Target, a DUF1488 domain-containing protein from Paraburkholderia sp. PGU19: MAASNELRIMRRGGDLFFNHVYDDTILMIQVTHECLADVFGSEGAPDQDVKTLQANLSAIVKVATEKALRGEASPIRVTVADF

Starting nanobody (VHH): QVQLVETGGGSVQAGDSLTLSCAASERTDSTIAVGWYRQVPGKEREPVAALYLRTGITNYADSVEGRFTISRDNAKNTMYLRMSSLKPEDTAVYYCAARERGGGSGSKRYWGQGTQVTVSS

The site comprises a helical patch at target A37 to F40 with the adjoining G41, a helix running through target S58, A59, K62 and V63, and the end of the target chain at V80 to F83. The nanobody meets it with I32 in CDR1, with Y52, R54, T55, T58 and N59 in CDR2, and with R99 and S107 in CDR3. Numbering is sequential along each chain, without an antibody scheme, and all mutations are in the nanobody. The structures and binding effects are computed, not measured, and may be mistaken.

Trial 1 combines T55S and G106I, and the predicted affinity sinks below the running best, at this point the starting design. T55 rests against target F83, and serine lacks its methyl group. G106, in CDR3, only grazes target A37, D38 and S42, where isoleucine adds bulk and restricts the backbone. The variant has no reliable modelled pose, so neither explanation can be checked.

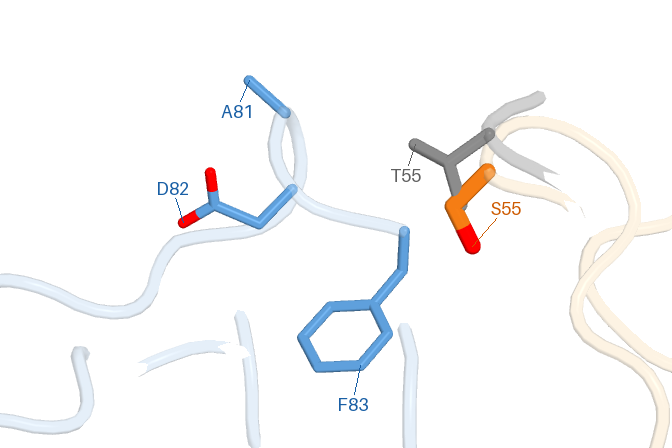
T55S beside target A81, D82 and F83, with the old side chain in gray, the new one in orange and target residues in blue. The close-ups each come from a single predicted structure, whose polar contacts are dashed; the text counts only contacts that most of the models share.

Trial 2 pairs N59H with G106D, and its computed affinity comes out behind the running best. N59 hydrogen-bonds to target S58 and lies against S58 and A59, a fit that a histidine ring may not reproduce. Aspartate at 106 could also put like charges together near target D38. No dependable pose emerges to distinguish these possibilities.

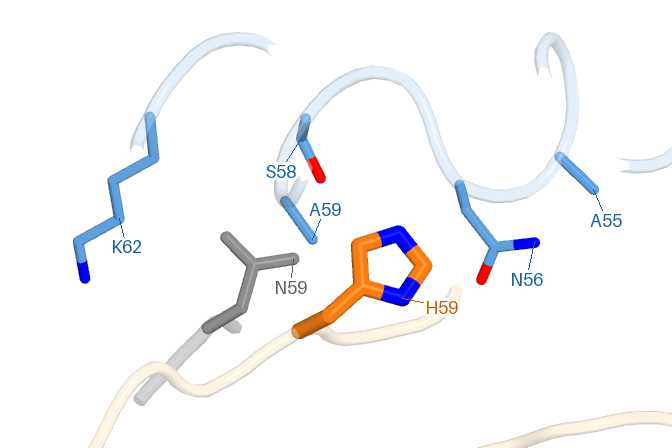
N59H with target N56, S58, A59 and K62.

Trial 3 introduces R54F and G106F, and the complex is expected to be less stable. R54 hydrogen-bonds to the backbone of target A81 and leans on A81 and F83. Phenylalanine cannot make that side-chain bond, but the new pose is uncertain. Replacing G106 is common to all three trials so far, which makes it a suspect, though it is never mutated alone.

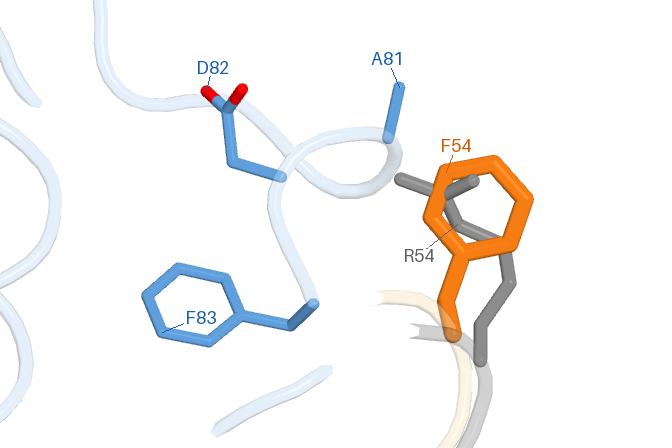
R54F with target A81, D82 and F83.

Trial 4 tests I32Y alone, and the prediction, in a word, is worse. I32 sits against target V39, one aliphatic side chain on another. With tyrosine the nanobody cannot be placed with confidence, which suggests that the ring is too large for this spot.

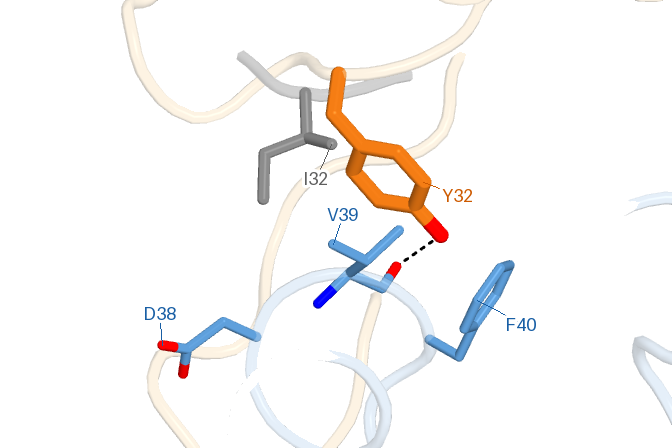
I32Y with target D38, V39 and F40.

Trial 5 joins I32Y to S107G, and the modelled affinity falls below the running best. S107 makes a backbone-to-backbone hydrogen bond with target A37, also bonds to the backbones of A37 and G41, and touches D38. Glycine removes its hydroxyl and may loosen the loop. The pose is again unresolved, as with I32Y alone, so the effect of S107G is unknown.

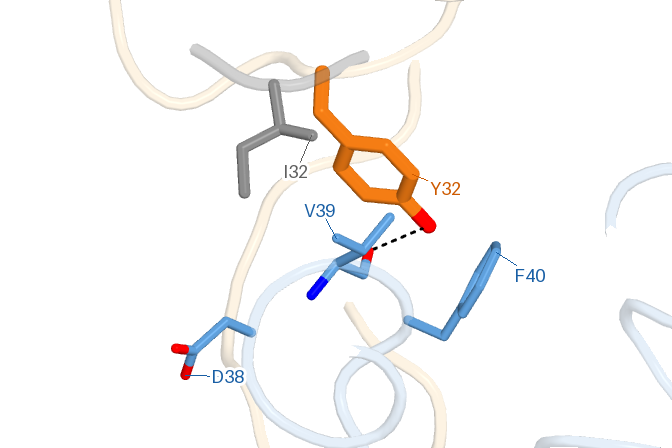
I32Y with target D38, V39 and F40.

Trial 6 makes S107N, and its predicted affinity comes out about even with the running best. Asparagine gives up serine's bonds to target A37 and G41, instead bonding to the backbone of D38 and resting on G41. Nanobody R99 also stops packing against target F40. A second small polar residue can apparently engage this stretch of backbone, but the running best keeps serine.

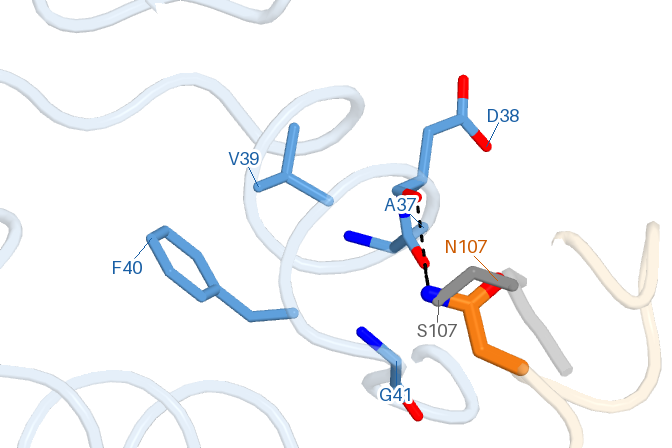
S107N with target A37 to G41.

Trial 7 introduces R109L, and the complex is predicted to be far more stable. Neither arginine nor leucine at this CDR3 position keeps a steady contact with the target, so the contacts do not explain the gain. An effect on the shape of the loop is one possibility. R109L is carried forward, and in this new running best nanobody T55 hydrogen-bonds to the backbone of target F83.

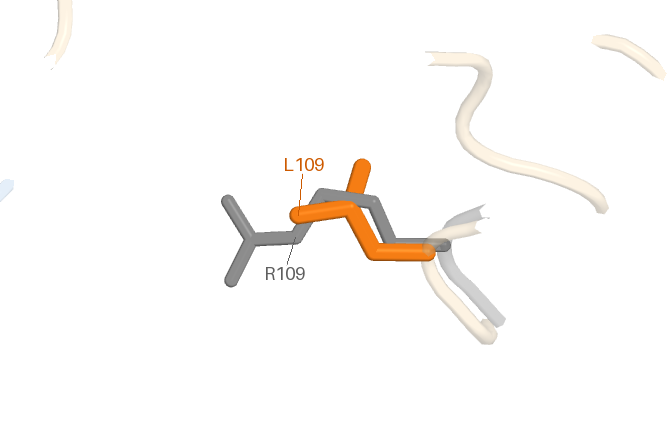
R109L, with no target residue close enough to be drawn.

Trial 8 combines I32L and Y52F, and the computed verdict is much worse. Both isoleucine and leucine at 32 only brush target D38 and V39. F52 lies on target V39, F40 and F83 just as Y52 does, while nanobody R54 stops packing against target A81. The missing tyrosine hydroxyl or leucine's different branching could matter, but the small change in contacts hardly accounts for so large a drop.

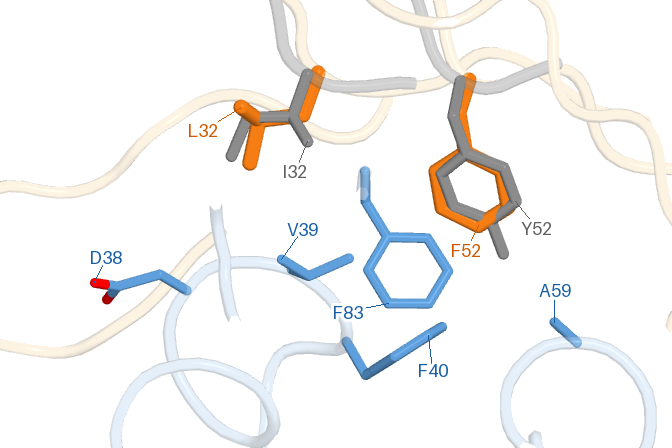
Y52F and I32L with target D38, V39, F40, A59 and F83.

Trial 9 pairs T58L with N59F, and the predicted affinity sinks far below the running best. The backbone of T58 hydrogen-bonds to target K62, whereas L58 scarcely reaches it. F59 still touches target S58 but loses asparagine's hydrogen bond to it and the contact with A59. The bond from nanobody T55 to target F83 also disappears. This helix face seems to suit small polar partners better than large hydrophobic ones.

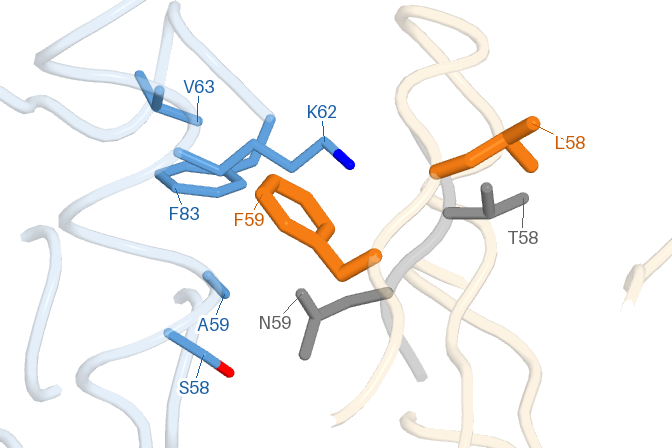
N59F and T58L with target S58, A59, K62, V63 and F83.

Trial 10 makes I57V and S107A, and the modelled affinity comes out behind the running best. Position 57, in CDR2, stays on the fringe of target V63 and D82. A107 keeps the backbone-to-backbone bond with target A37 but, lacking a hydroxyl, loses the bond to the D38 backbone. Nanobody R54 and T55 also lose their bonds to target A81 and F83. The thinner hydrogen bonding plausibly explains the decline, though either mutation could be responsible.

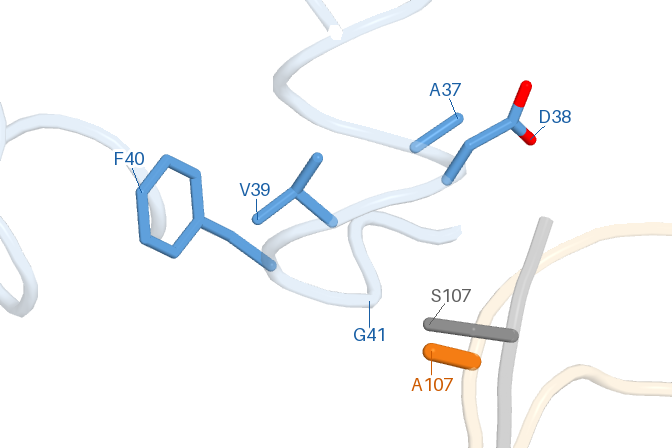
S107A with target A37 to G41.

Trial 11 introduces T55K and E100Q, and the complex is expected to be more stable. Where T55 touches target F83 and bonds to its backbone, K55 lies along both D82 and F83 and bonds to F83 backbone to backbone. Nanobody R54 gains the same kind of bond with F83, while R99 loses its bond to the target V39 backbone. Position 100, in CDR3, has no steady contact either way. Both mutations make the nanobody more positive, which may suit a site containing D38 and D82, although no salt bridge appears. Both are carried forward.

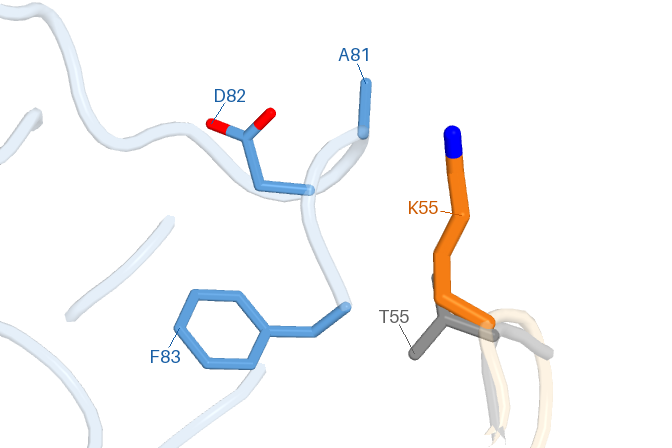
T55K with target A81, D82 and F83.

Trial 12 combines Y52F and K55S, and the prediction is much worse. F52 keeps tyrosine's contacts with target V39, F40, A59 and F83. S55 still touches target F83 but no longer reaches D82, and both 54 and 55 lose their backbone bonds with F83. A weaker hold on the end of the target chain is a likely factor. However, Y52F is also present in the large drop of trial 8, so it may contribute.

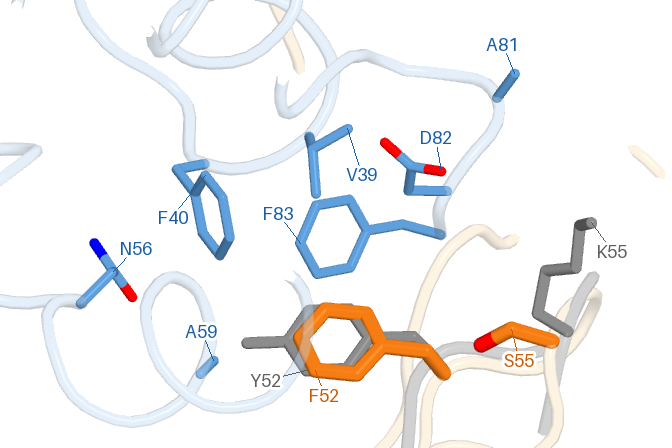
Y52F and K55S with target V39, F40, A59, D82 and F83.

Trial 13 pairs L53M with R54L, and the predicted affinity stays roughly level with the running best. Position 53, in CDR2, only skims target F83 with either residue. L54 loses arginine's hydrogen bond to target A81 but keeps the packing on A81 and the backbone bond with F83. Arginine's charged tip therefore appears dispensable here. Neither mutation is kept.

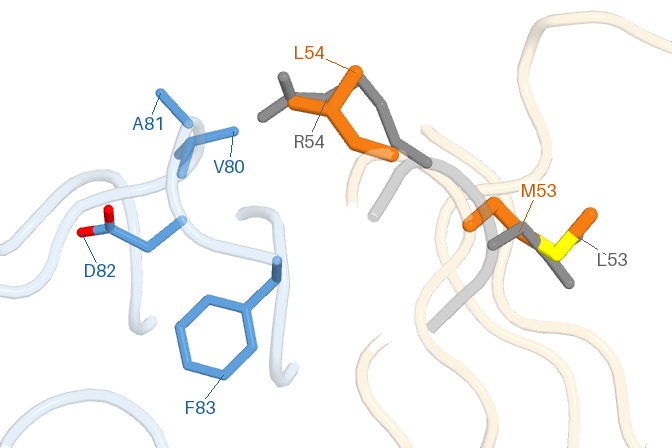
R54L and L53M with target V80 to F83.

Trial 14 makes R99F and S107P, and the computed affinity comes out far behind the running best. R99 rests on target F40, and phenylalanine replaces its flexible, charged chain with a rigid ring. S107 bonds to the backbones of target A37 and D38, whereas proline has neither a backbone NH nor a hydroxyl to donate. Either change could disturb CDR3, and there is no trustworthy pose to show which does.

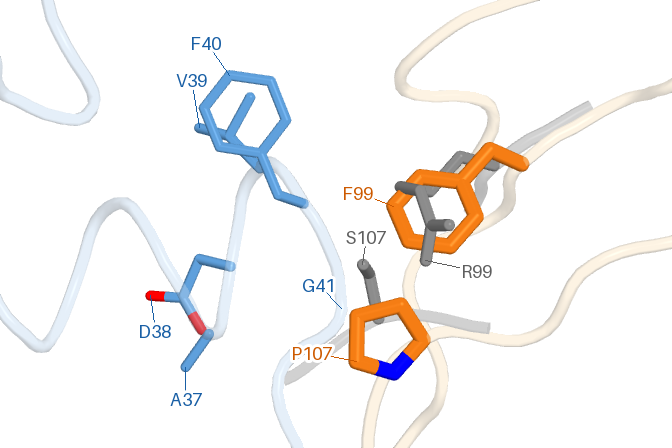
S107P and R99F with target A37 to G41.

Trial 15 introduces I32V and S105R, and the complex is predicted to be more stable. I32 packs against target V39, while the shorter valine only brushes D38 and V39. Position 105, in CDR3, stays at the margin of target D38 as either serine or arginine. Longer-range attraction between R105 and D38 might help, but the contacts do not explain the gain or assign it to one mutation. Both are carried forward.

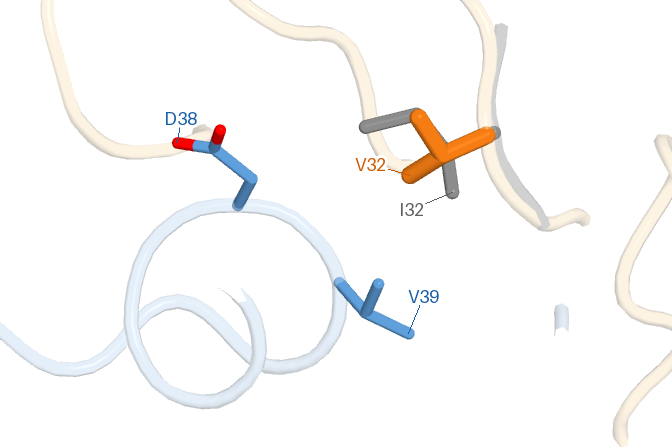
I32V with target D38 and V39.

Trial 16 tests V32T, and the prediction, in a word, is worse. Threonine has nearly valine's shape, with a hydroxyl replacing one methyl. It still grazes target D38 but loses the light contact with V39. Nanobody R101 gains a salt bridge to target D38, yet the design is still predicted to bind less well, suggesting that a nonpolar group suits the spot beside V39.

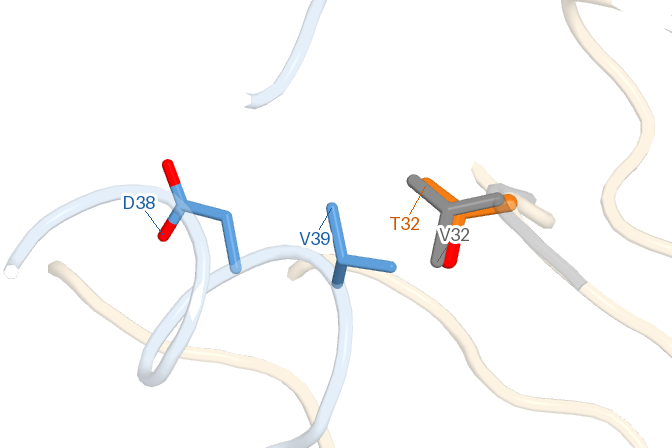
V32T with target D38 and V39.

Trial 17 combines R54Y and K55I, and the modelled affinity drops far below the running best. Y54 still lies against target A81 and F83, I55 lies against D82 and F83, and both keep their backbone bonds with F83. The contacts thus offer no explanation. Removing two positive charges near target D82 may be the cost, and since R54L is tolerated in trial 13, losing the lysine or adding the aromatic ring is a likelier cause than losing the arginine.

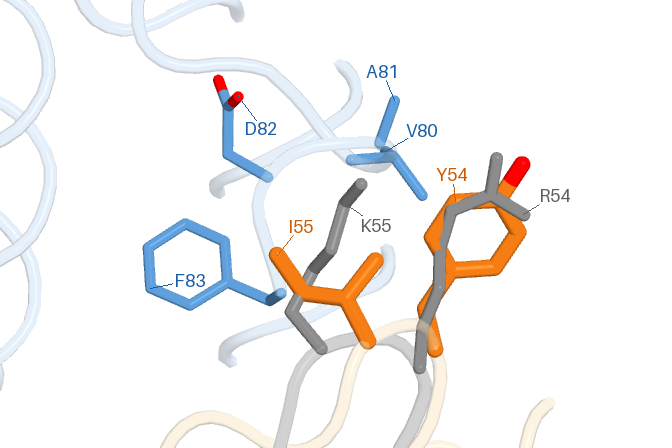
R54Y and K55I with target V80 to F83.

The overall best is the design from trial 15, carrying I32V, T55K, E100Q, S105R and R109L. It has a confidently modelled interface and is predicted to bind far better than the starting nanobody.

Final nanobody: QVQLVETGGGSVQAGDSLTLSCAASERTDSTVAVGWYRQVPGKEREPVAALYLRKGITNYADSVEGRFTISRDNAKNTMYLRMSSLKPEDTAVYYCAARQRGGGRGSKLYWGQGTQVTVSS

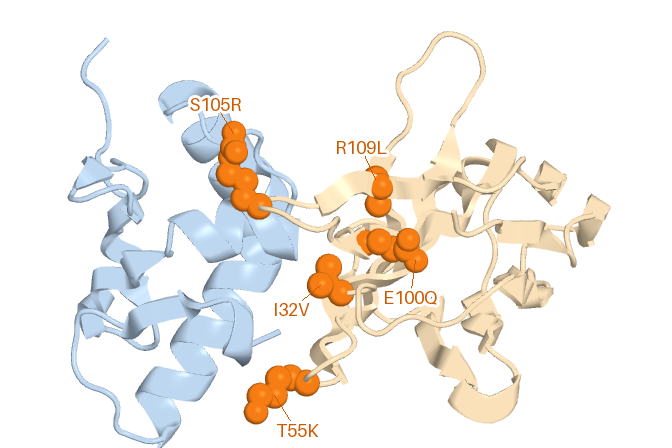
The whole final complex, with the target in pale blue, the nanobody in pale orange and the side chains that differ from the start as orange spheres.

Against this target, the predictions favor an interface carried largely by CDR2. Nanobody Y52 covers the hydrophobic patch of target V39, F40, A59 and F83, and I57 rests on V63. Nanobody positions 54 and 55 bond through their backbones to target F83, with arginine or leucine acceptable at 54 and lysine preferred at 55. Small polar residues suit the helix face, where nanobody T58 and N59 hydrogen-bond to target K62 and S58.

In CDR3, the predictions favor keeping R99 on target F40, G106 and R101 beside target D38, and a small hydrogen-bonding side chain, serine or asparagine, at 107. They also favor a compact nonpolar residue at nanobody position 32 and leucine at 109, the only gain traced to a single mutation. Added positive charge near the target's aspartates accompanies the other two gains.

The clearest mutations to avoid are tyrosine or threonine at 32. The predictions also count against Y52F, aromatic residues at 54, 59 or 99, leucine at 58, serine or isoleucine at 55, any of the tested replacements for G106, and glycine, alanine or proline at 107, though each of these is seen only alongside another mutation.